# A nanobody against a bacterial lactoylglutathione lyase family enzyme

The target was a bacterial enzyme of the catechol 2,3-dioxygenase-like lactoylglutathione lyase family, and the binder was a 119-residue nanobody. All structures and binding outcomes described here were computed rather than measured.

Target sequence: MSRVQAVDHLVVSVSDFAVSRKFYSGLFDFLGFEIMDEMPEAMGWSNGNTRFWIYQADQEGKKHPYRKGDIGFHHYAWSLNSRKDVDELQAWLERSGAEIADPAGEYYDDYYAVFFLDPDGMKLEGMHYGK

Starting nanobody: QVQLVESGGGLVQAGGSLRLSCAASGITSRILFNGWYRQAPGKERELVAGILRIYDRTYYADSVKGRFTISRDNAKNTVYLQMNSLKPEDTAVYYCAAHVMSRRGTKYWGQGTQVTVSS

Modelled complex:
Amino acid sequence: MSRVQAVDHLVVSVSDFAVSRKFYSGLFDFLGFEIMDEMPEAMGWSNGNTRFWIYQADQEGKKHPYRKGDIGFHHYAWSLNSRKDVDELQAWLERSGAEIADPAGEYYDDYYAVFFLDPDGMKLEGMHYGK
Amino acid sequence: QVQLVESGGGLVQAGGSLRLSCAASGITSRILFNGWYRQAPGKERELVAGILRIYDRTYYADSVKGRFTISRDNAKNTVYLQMNSLKPEDTAVYYCAAHVMSRRGTKYWGQGTQVTVSS
């Protein structure tokens, strides 16, 4: 028996809050999350089980913009209800103009996923186990 | 649970100063953001100053930049709004608020304090 129930929340710093707020608001509306709170330069969403927050990076953080390959964050994945949901996420990403890193498809046996980038180039993933 | 009590409002001549206080009690360790909002008659409540506690980063509405300063005193669990160079347009009920990290993003409000700036 695990002592951990789930990842309760993820919090990411973003370089441009206005740009990221637009991206994540659209993404989380598609994913069926609701807004928990919004304040100057911070915003949070939840689907009842997990939560995601963005914060505007401070001036010190802006000196160190995110770069692929940095030690720390590599990517984050949401487990979706079906392969259809992964395909619909790809369609939403295309309509929104988001950068798709790896398109929807089967990457391993029974592992169906799409990979995309947020406005700072941080990698995100929607995936489904099974057919 | 967070309880907020404002004080320091009153009547002041244009060009004068006031200092508002917002004393917090209860479970204050989960406050993410402290804000001062104001609402003039017939207008929407607006955020005029705030502090994001994770970085102690301050925010000011354009209408008050350079005149208002938000600060806090952790030992007293109190947030302040120093209002200088007051204008009649600053007349409003001022509310303090605390945005708390919770499963639902709970906000707590004080009862408000009246600020009246005479010409």

Residues are numbered sequentially along each chain, without an antibody numbering scheme.

The site lay across several strands and their connecting loops. There the target offered the largely nonpolar side chains of Met39, Pro40, Ala42, Trp53 and Tyr55, together with acidic Asp37 and Glu41 and basic Arg51. The starting nanobody covered the nonpolar group with residues from all three complementarity-determining regions (CDRs) and framework Leu47. Its Arg57 formed a salt bridge with target Glu41, and its His99 hydrogen-bonded to target Asp37. Each mutant was made from, and compared with, the best design so far, called the working design.

## 1. M101F

For M101F, in CDR3, the predicted call was better. Binder Met101 had rested against target Trp53, and phenylalanine kept that contact while also reaching target His9. A flat, rigid ring probably suited these aromatic neighbours better than a flexible thioether did. The edit was carried forward.

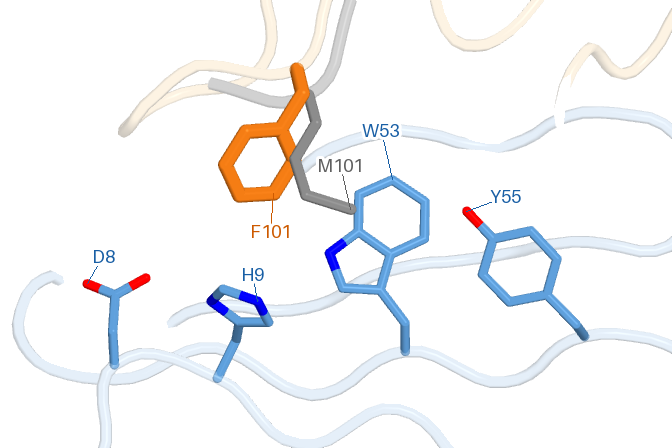
M101F near target Asp8, His9, Trp53 and Tyr55, with the old side chain gray, the new one orange and target residues blue. Each close-up shows one of several predicted models, with close polar atoms joined by dashes; only those that persist from model to model count as bonds in the text.

## 2. R103W

The binder with R103W, in CDR3, was predicted to be a far weaker hit than the working design. Binder Arg103 had hydrogen-bonded to the backbone of target Gly48, although it lay near the like charge of target Arg51. Tryptophan removed that charge, but the mutant could not be placed reliably on the target, so its contacts offered no explanation. Arg103 stayed.

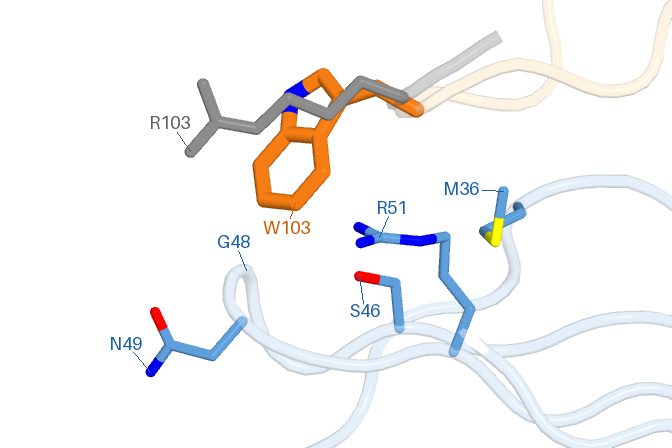
R103W near target Met36, Ser46, Gly48, Asn49 and Arg51.

## 3. I54E

Within the binder's CDR2, the I54E edit did not appreciably alter predicted affinity. Glutamate lay against target Tyr55 as isoleucine had, perhaps using its methylene groups. Elsewhere, binder Tyr55 gained contact with target Asp58, and binder Arg103 lost its bond to target Gly48. The edit was not adopted.

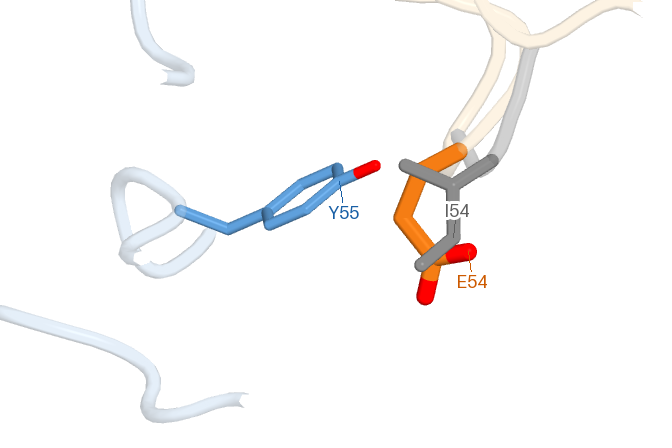
I54E beside target Tyr55.

## 4. L32I, F33M, L52Q and R103S

L32I, F33M, L52Q and R103S were evaluated together, and the result was a far looser binder in prediction. In the working design, CDR1 Leu32 had touched target Trp53, and Phe33 had covered target Met39 and Pro40. CDR2 Leu52 had met target Met39, Ala42 and Tyr55, while CDR3 Arg103 had bonded to target Gly48. No dependable binding geometry emerged. A polar glutamine among nonpolar neighbours may have been costly, but its effect was not isolated. The set was discarded.

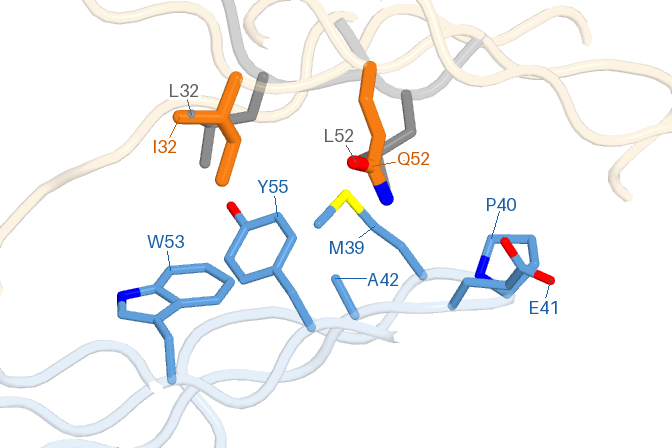
L52Q and L32I among target Met39, Pro40, Ala42, Trp53 and Tyr55.

## 5. S29G, I31T, L32I and Y59W

For S29G, I31T and L32I in CDR1, with Y59W in CDR2, the computed call was better. Binder positions 29 and 31 made no lasting target contact before or after. Ile32, branched closer to the backbone than leucine, kept target Trp53 and added Met39, while Trp59 set a broader ring against target Pro40. Improved nonpolar packing may have outweighed the contacts lost between binder Arg57 and target Asp58 and between binder Arg103 and target Gly48. No single edit could be credited, and all four were carried forward.

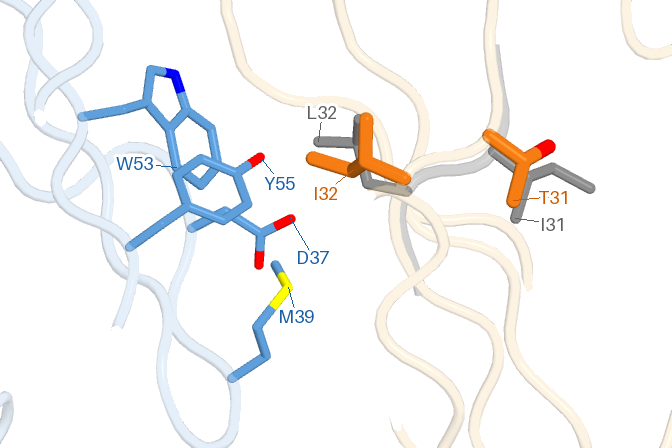
L32I and I31T near target Asp37, Met39, Trp53 and Tyr55.

## 6. H99N and R104L

The binder with H99N and R104L, both in CDR3, was a weaker predicted hit. Asn99 preserved the hydrogen bond to target Asp37 but lacked histidine's contact with Met39. Leu104, like the arginine before it, only grazed target Met36. Binder Lys107 also lost its salt bridge to target Asp37, although binder Arg103 regained its bond to target Gly48. The lost packing and ion pair plausibly explained the decline, and neither edit was kept.

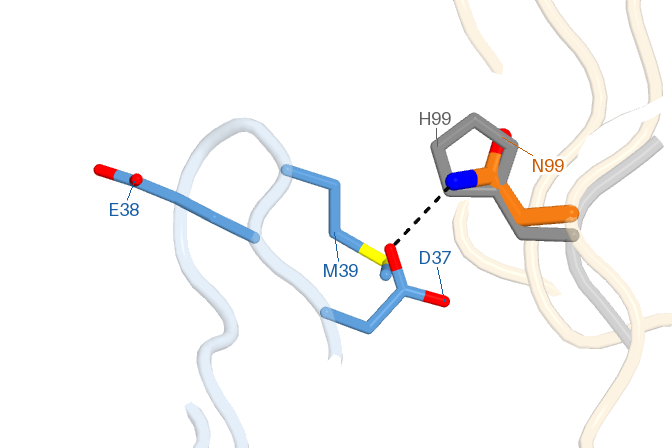
H99N beside target Asp37, Glu38 and Met39.

## 7. K107R

Within the binder's CDR3, the K107R edit increased predicted affinity. Arginine retained the salt bridge with target Asp37 and added a hydrogen bond to the backbone of Glu38. Its guanidinium group spreads hydrogen-bond donors more widely than lysine's amine, which probably let it serve both partners. Arg107 joined the working design.

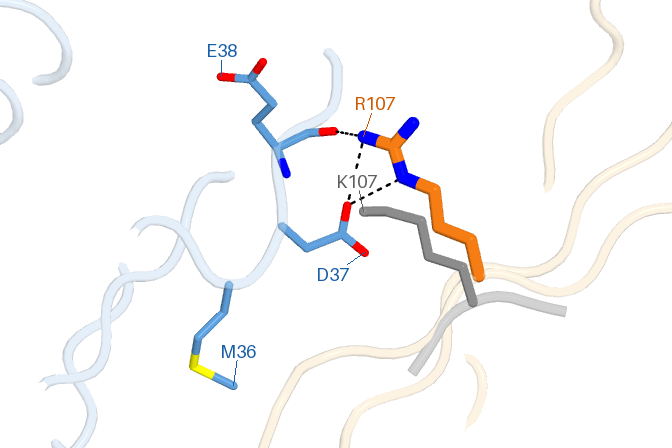
K107R beside target Met36, Asp37 and Glu38.

## 8. I54V and W59P

The CDR2 pair I54V and W59P was evaluated next, and the mutant was modelled as a far looser binder. Binder Ile54 had leaned on target Tyr55, and Trp59 on target Pro40, but the mutant had no trustworthy placement. Proline removes both the aromatic surface and a backbone hydrogen-bond donor, making it the likelier cause, though it was not tested alone. Both edits were dropped.

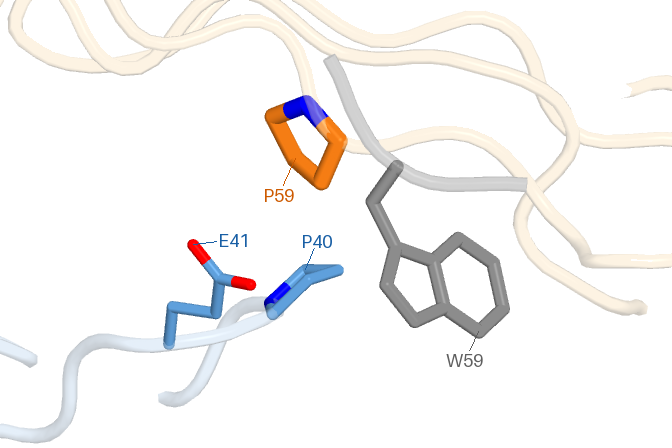
W59P near target Pro40 and Glu41.

## 9. F33Y, Y55R, R57K and R107K

For F33Y, Y55R, R57K and R107K, the predicted call was far worse. Binder Phe33 had covered target Met39 and Pro40, and binder Tyr55 had touched target Asp58. Binder Arg57 and Arg107 had each combined a salt bridge (to target Glu41 and Asp37, respectively) with a backbone hydrogen bond (to Gln56 and Glu38). R107K undid an earlier gain, but without a reliable complex the rest of the loss could not be apportioned. The working design stood.

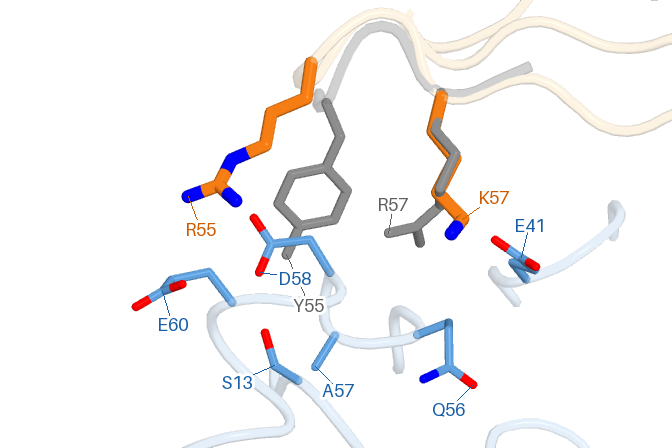
R57K and Y55R, laid onto the earlier design's pose, near target Ser13, Glu41, Gln56, Ala57, Asp58 and Glu60.

## 10. L52F

The binder with L52F, in CDR2, was expected to be a weaker hit. Phenylalanine kept leucine's contacts with target Met39 and Tyr55 and added Ala42, while binder Arg57 ceased to lie against target Gln56. The larger ring may have crowded its surroundings, so that touching more of the target brought no benefit. Leu52 was retained.

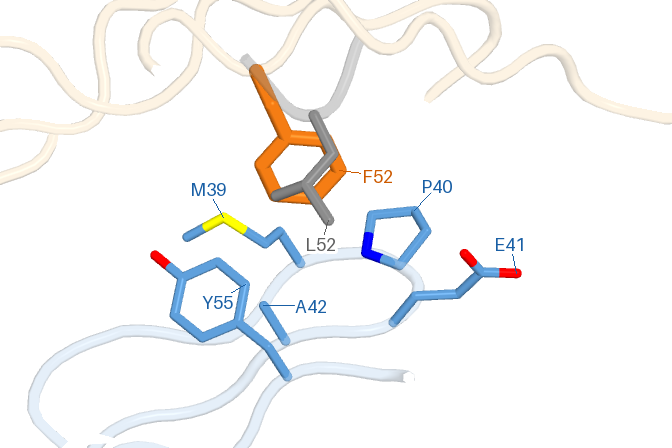
L52F among target Met39, Pro40, Glu41, Ala42 and Tyr55.

## 11. H99R and R103V

Within CDR3, the H99R and R103V edits greatly decreased predicted affinity. Binder His99 had bonded to target Asp37 and nestled against it and Met39, while binder Arg103 had sat near target Arg51. A long arginine may have fitted the histidine's space poorly despite its complementary charge. The mutant's position was too uncertain to confirm this or to clear valine, and both edits were rejected.

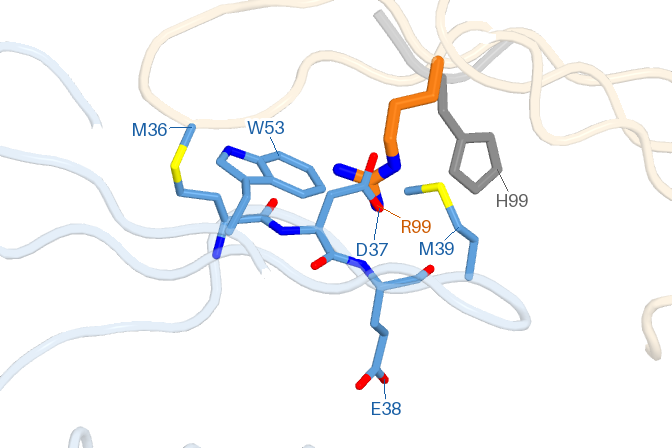
H99R, laid onto the earlier design's pose, near target Met36, Asp37, Glu38, Met39 and Trp53.

## 12. I54M, Y55W, R57K and W59P

Under evaluation were I54M, Y55W, R57K and W59P, which gave a far looser predicted binder. The original CDR2 residues had engaged target Tyr55, Asp58, Glu41 with Gln56, and Pro40, respectively. No convincing complex was obtained. R57K and W59P had each appeared in another strongly disfavored mutant, which cast suspicion on them without isolating either. None of the edits was kept.

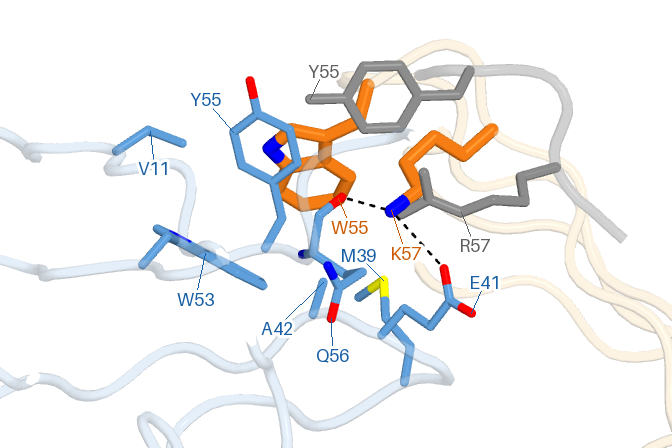
R57K and Y55W near target Met39, Glu41, Trp53, Tyr55 and Gln56.

## 13. R104Y

For R104Y, in CDR3, the computed call was no real difference. Arginine had brushed target Met36, and tyrosine made similarly glancing contact with Met36 and Gly48. The position seemed too peripheral for charge or aromaticity to matter much. Arg104 remained.

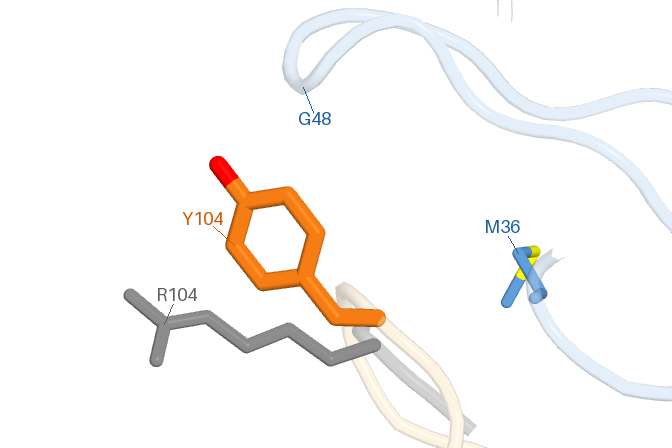
R104Y near target Met36 and Gly48.

## 14. F33M

The binder with F33M, in CDR1, was modelled as a weaker hit. Methionine still met target Met39 but no longer Pro40, and binder Arg57 lost its packing against target Gln56. Aromatic faces stack well on proline rings, and the flexible chain apparently could not replace that surface. Phe33 was retained.

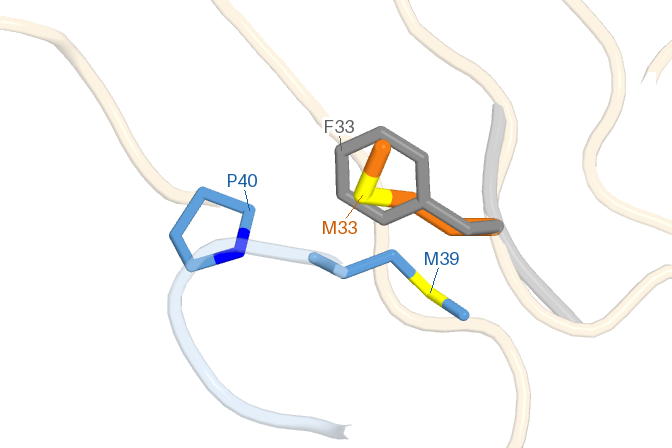
F33M beside target Met39 and Pro40.

## 15. G105W

Within CDR3, the G105W edit sharply decreased predicted affinity. Glycine had scarcely reached target Met36, whereas tryptophan pressed against Met36, Asp37, Met39 and Trp53 and hydrogen-bonded to Asp37. However, binder Ile32 and Phe101 both lost target Trp53, with Phe101 now touching target Arg51, and binder His99 lost target Met39. The indole appeared to have wedged into the interface at the expense of more valuable packing. It was not adopted.

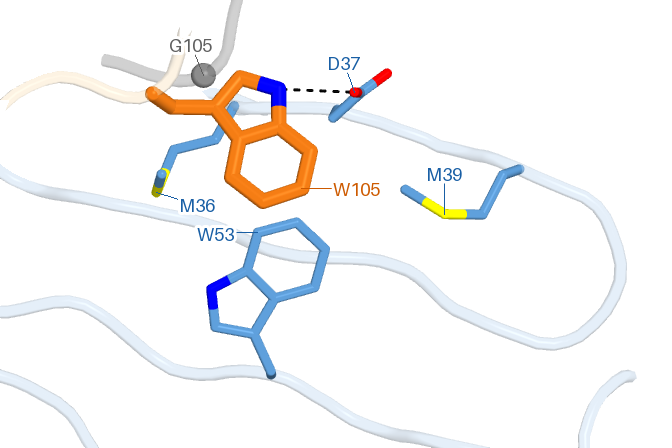
G105W among target Met36, Asp37, Met39 and Trp53.

## 16. T106H

When T106H was evaluated, the mutant was predicted to bind about as tightly as the working design. Threonine at this CDR3 position had made no persistent contact, and histidine only skimmed target Asp37. A backbone hydrogen bond appeared between binder Arg103 and target Arg51, while binder Arg57 lost its packing against target Gln56. These small shifts may have offset each other, and Thr106 stayed.

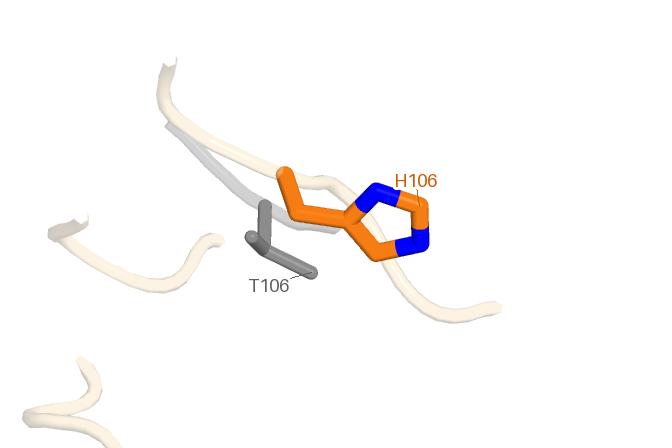
T106H, with no target residue close enough to be drawn.

## 17. I54V

For I54V alone, the predicted call was essentially no difference. The shorter CDR2 side chain still reached target Tyr55. This tolerance pointed further toward proline as the liability in mutant 8. Ile54 was left in place.

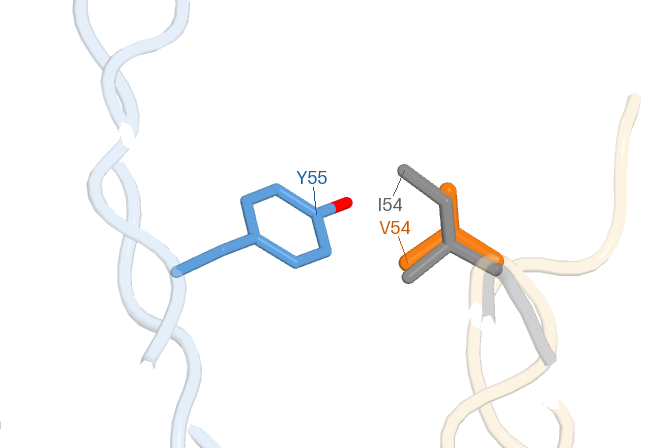
I54V beside target Tyr55.

## 18. R103W and G105R

The binder with R103W and G105R, both in CDR3, was predicted to be a stronger hit. Replacing Arg103 removed a positive charge near target Arg51. Trp103 hydrogen-bonded to target Asp8 and lay against Asp8, Gly48, Asn49, Thr50 and Arg51. Arg105 gave up glycine's faint contact with target Met36 and found no stable partner. Binder Phe101 also reached target Arg51, and binder Thr106 bonded to the backbone of target Met36 and touched Asp37.

R103W alone had fared far worse in mutant 2, so its value apparently depended on context. Arg105, the edits adopted in between, or both may have helped the loop seat the indole. Both edits were kept.

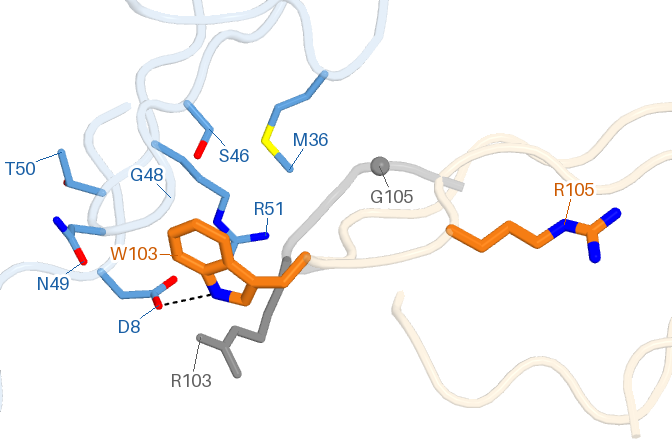
R103W and G105R near target Asp8, Met36, Gly48, Asn49, Thr50 and Arg51.

## The final design and what the target favored

Mutant 18 was the best design overall, carrying S29G, I31T, L32I, Y59W, M101F, R103W, G105R and K107R. It was predicted to bind far better than the starting nanobody, with moderate confidence in the modelled interface.

Final sequence: QVQLVESGGGLVQAGGSLRLSCAASGITGRTIFNGWYRQAPGKERELVAGILRIYDRTWYADSVKGRFTISRDNAKNTVYLQMNSLKPEDTAVYYCAAHVFSWRRTRYWGQGTQVTVSS

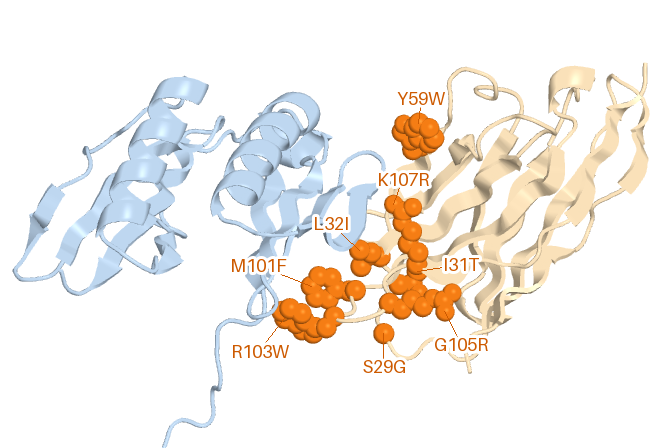
The whole final complex, with the target pale blue, the binder pale orange and side chains that differ from the start as orange spheres.

The predictions favored closely fitted nonpolar cover for target Met39, Pro40, Trp53 and Tyr55. The binder supplied it with aliphatic side chains at 32, 47 and 52 and aromatic rings at 33, 59 and 101. The favored polar residues did double duty: binder His99 joined a hydrogen bond to target Asp37 with packing against Met39, while binder Arg57 and Arg107 engaged both a target carboxylate and nearby backbone. Binder Trp103 extended the interface to target Asp8 and the stretch from Gly48 to Arg51, but was favored only in the later design, alongside Arg105.

Binder positions 54, 104 and 106 tolerated the single edits tried, without gain. The predictions argued against enlarging Leu52 to phenylalanine, exchanging the ring at 33 for methionine, or placing tryptophan at 105, where new contacts displaced established ones. Less certainly, because these edits came only in combinations, they also disfavored proline at 59, lysine at 57 and replacement of His99.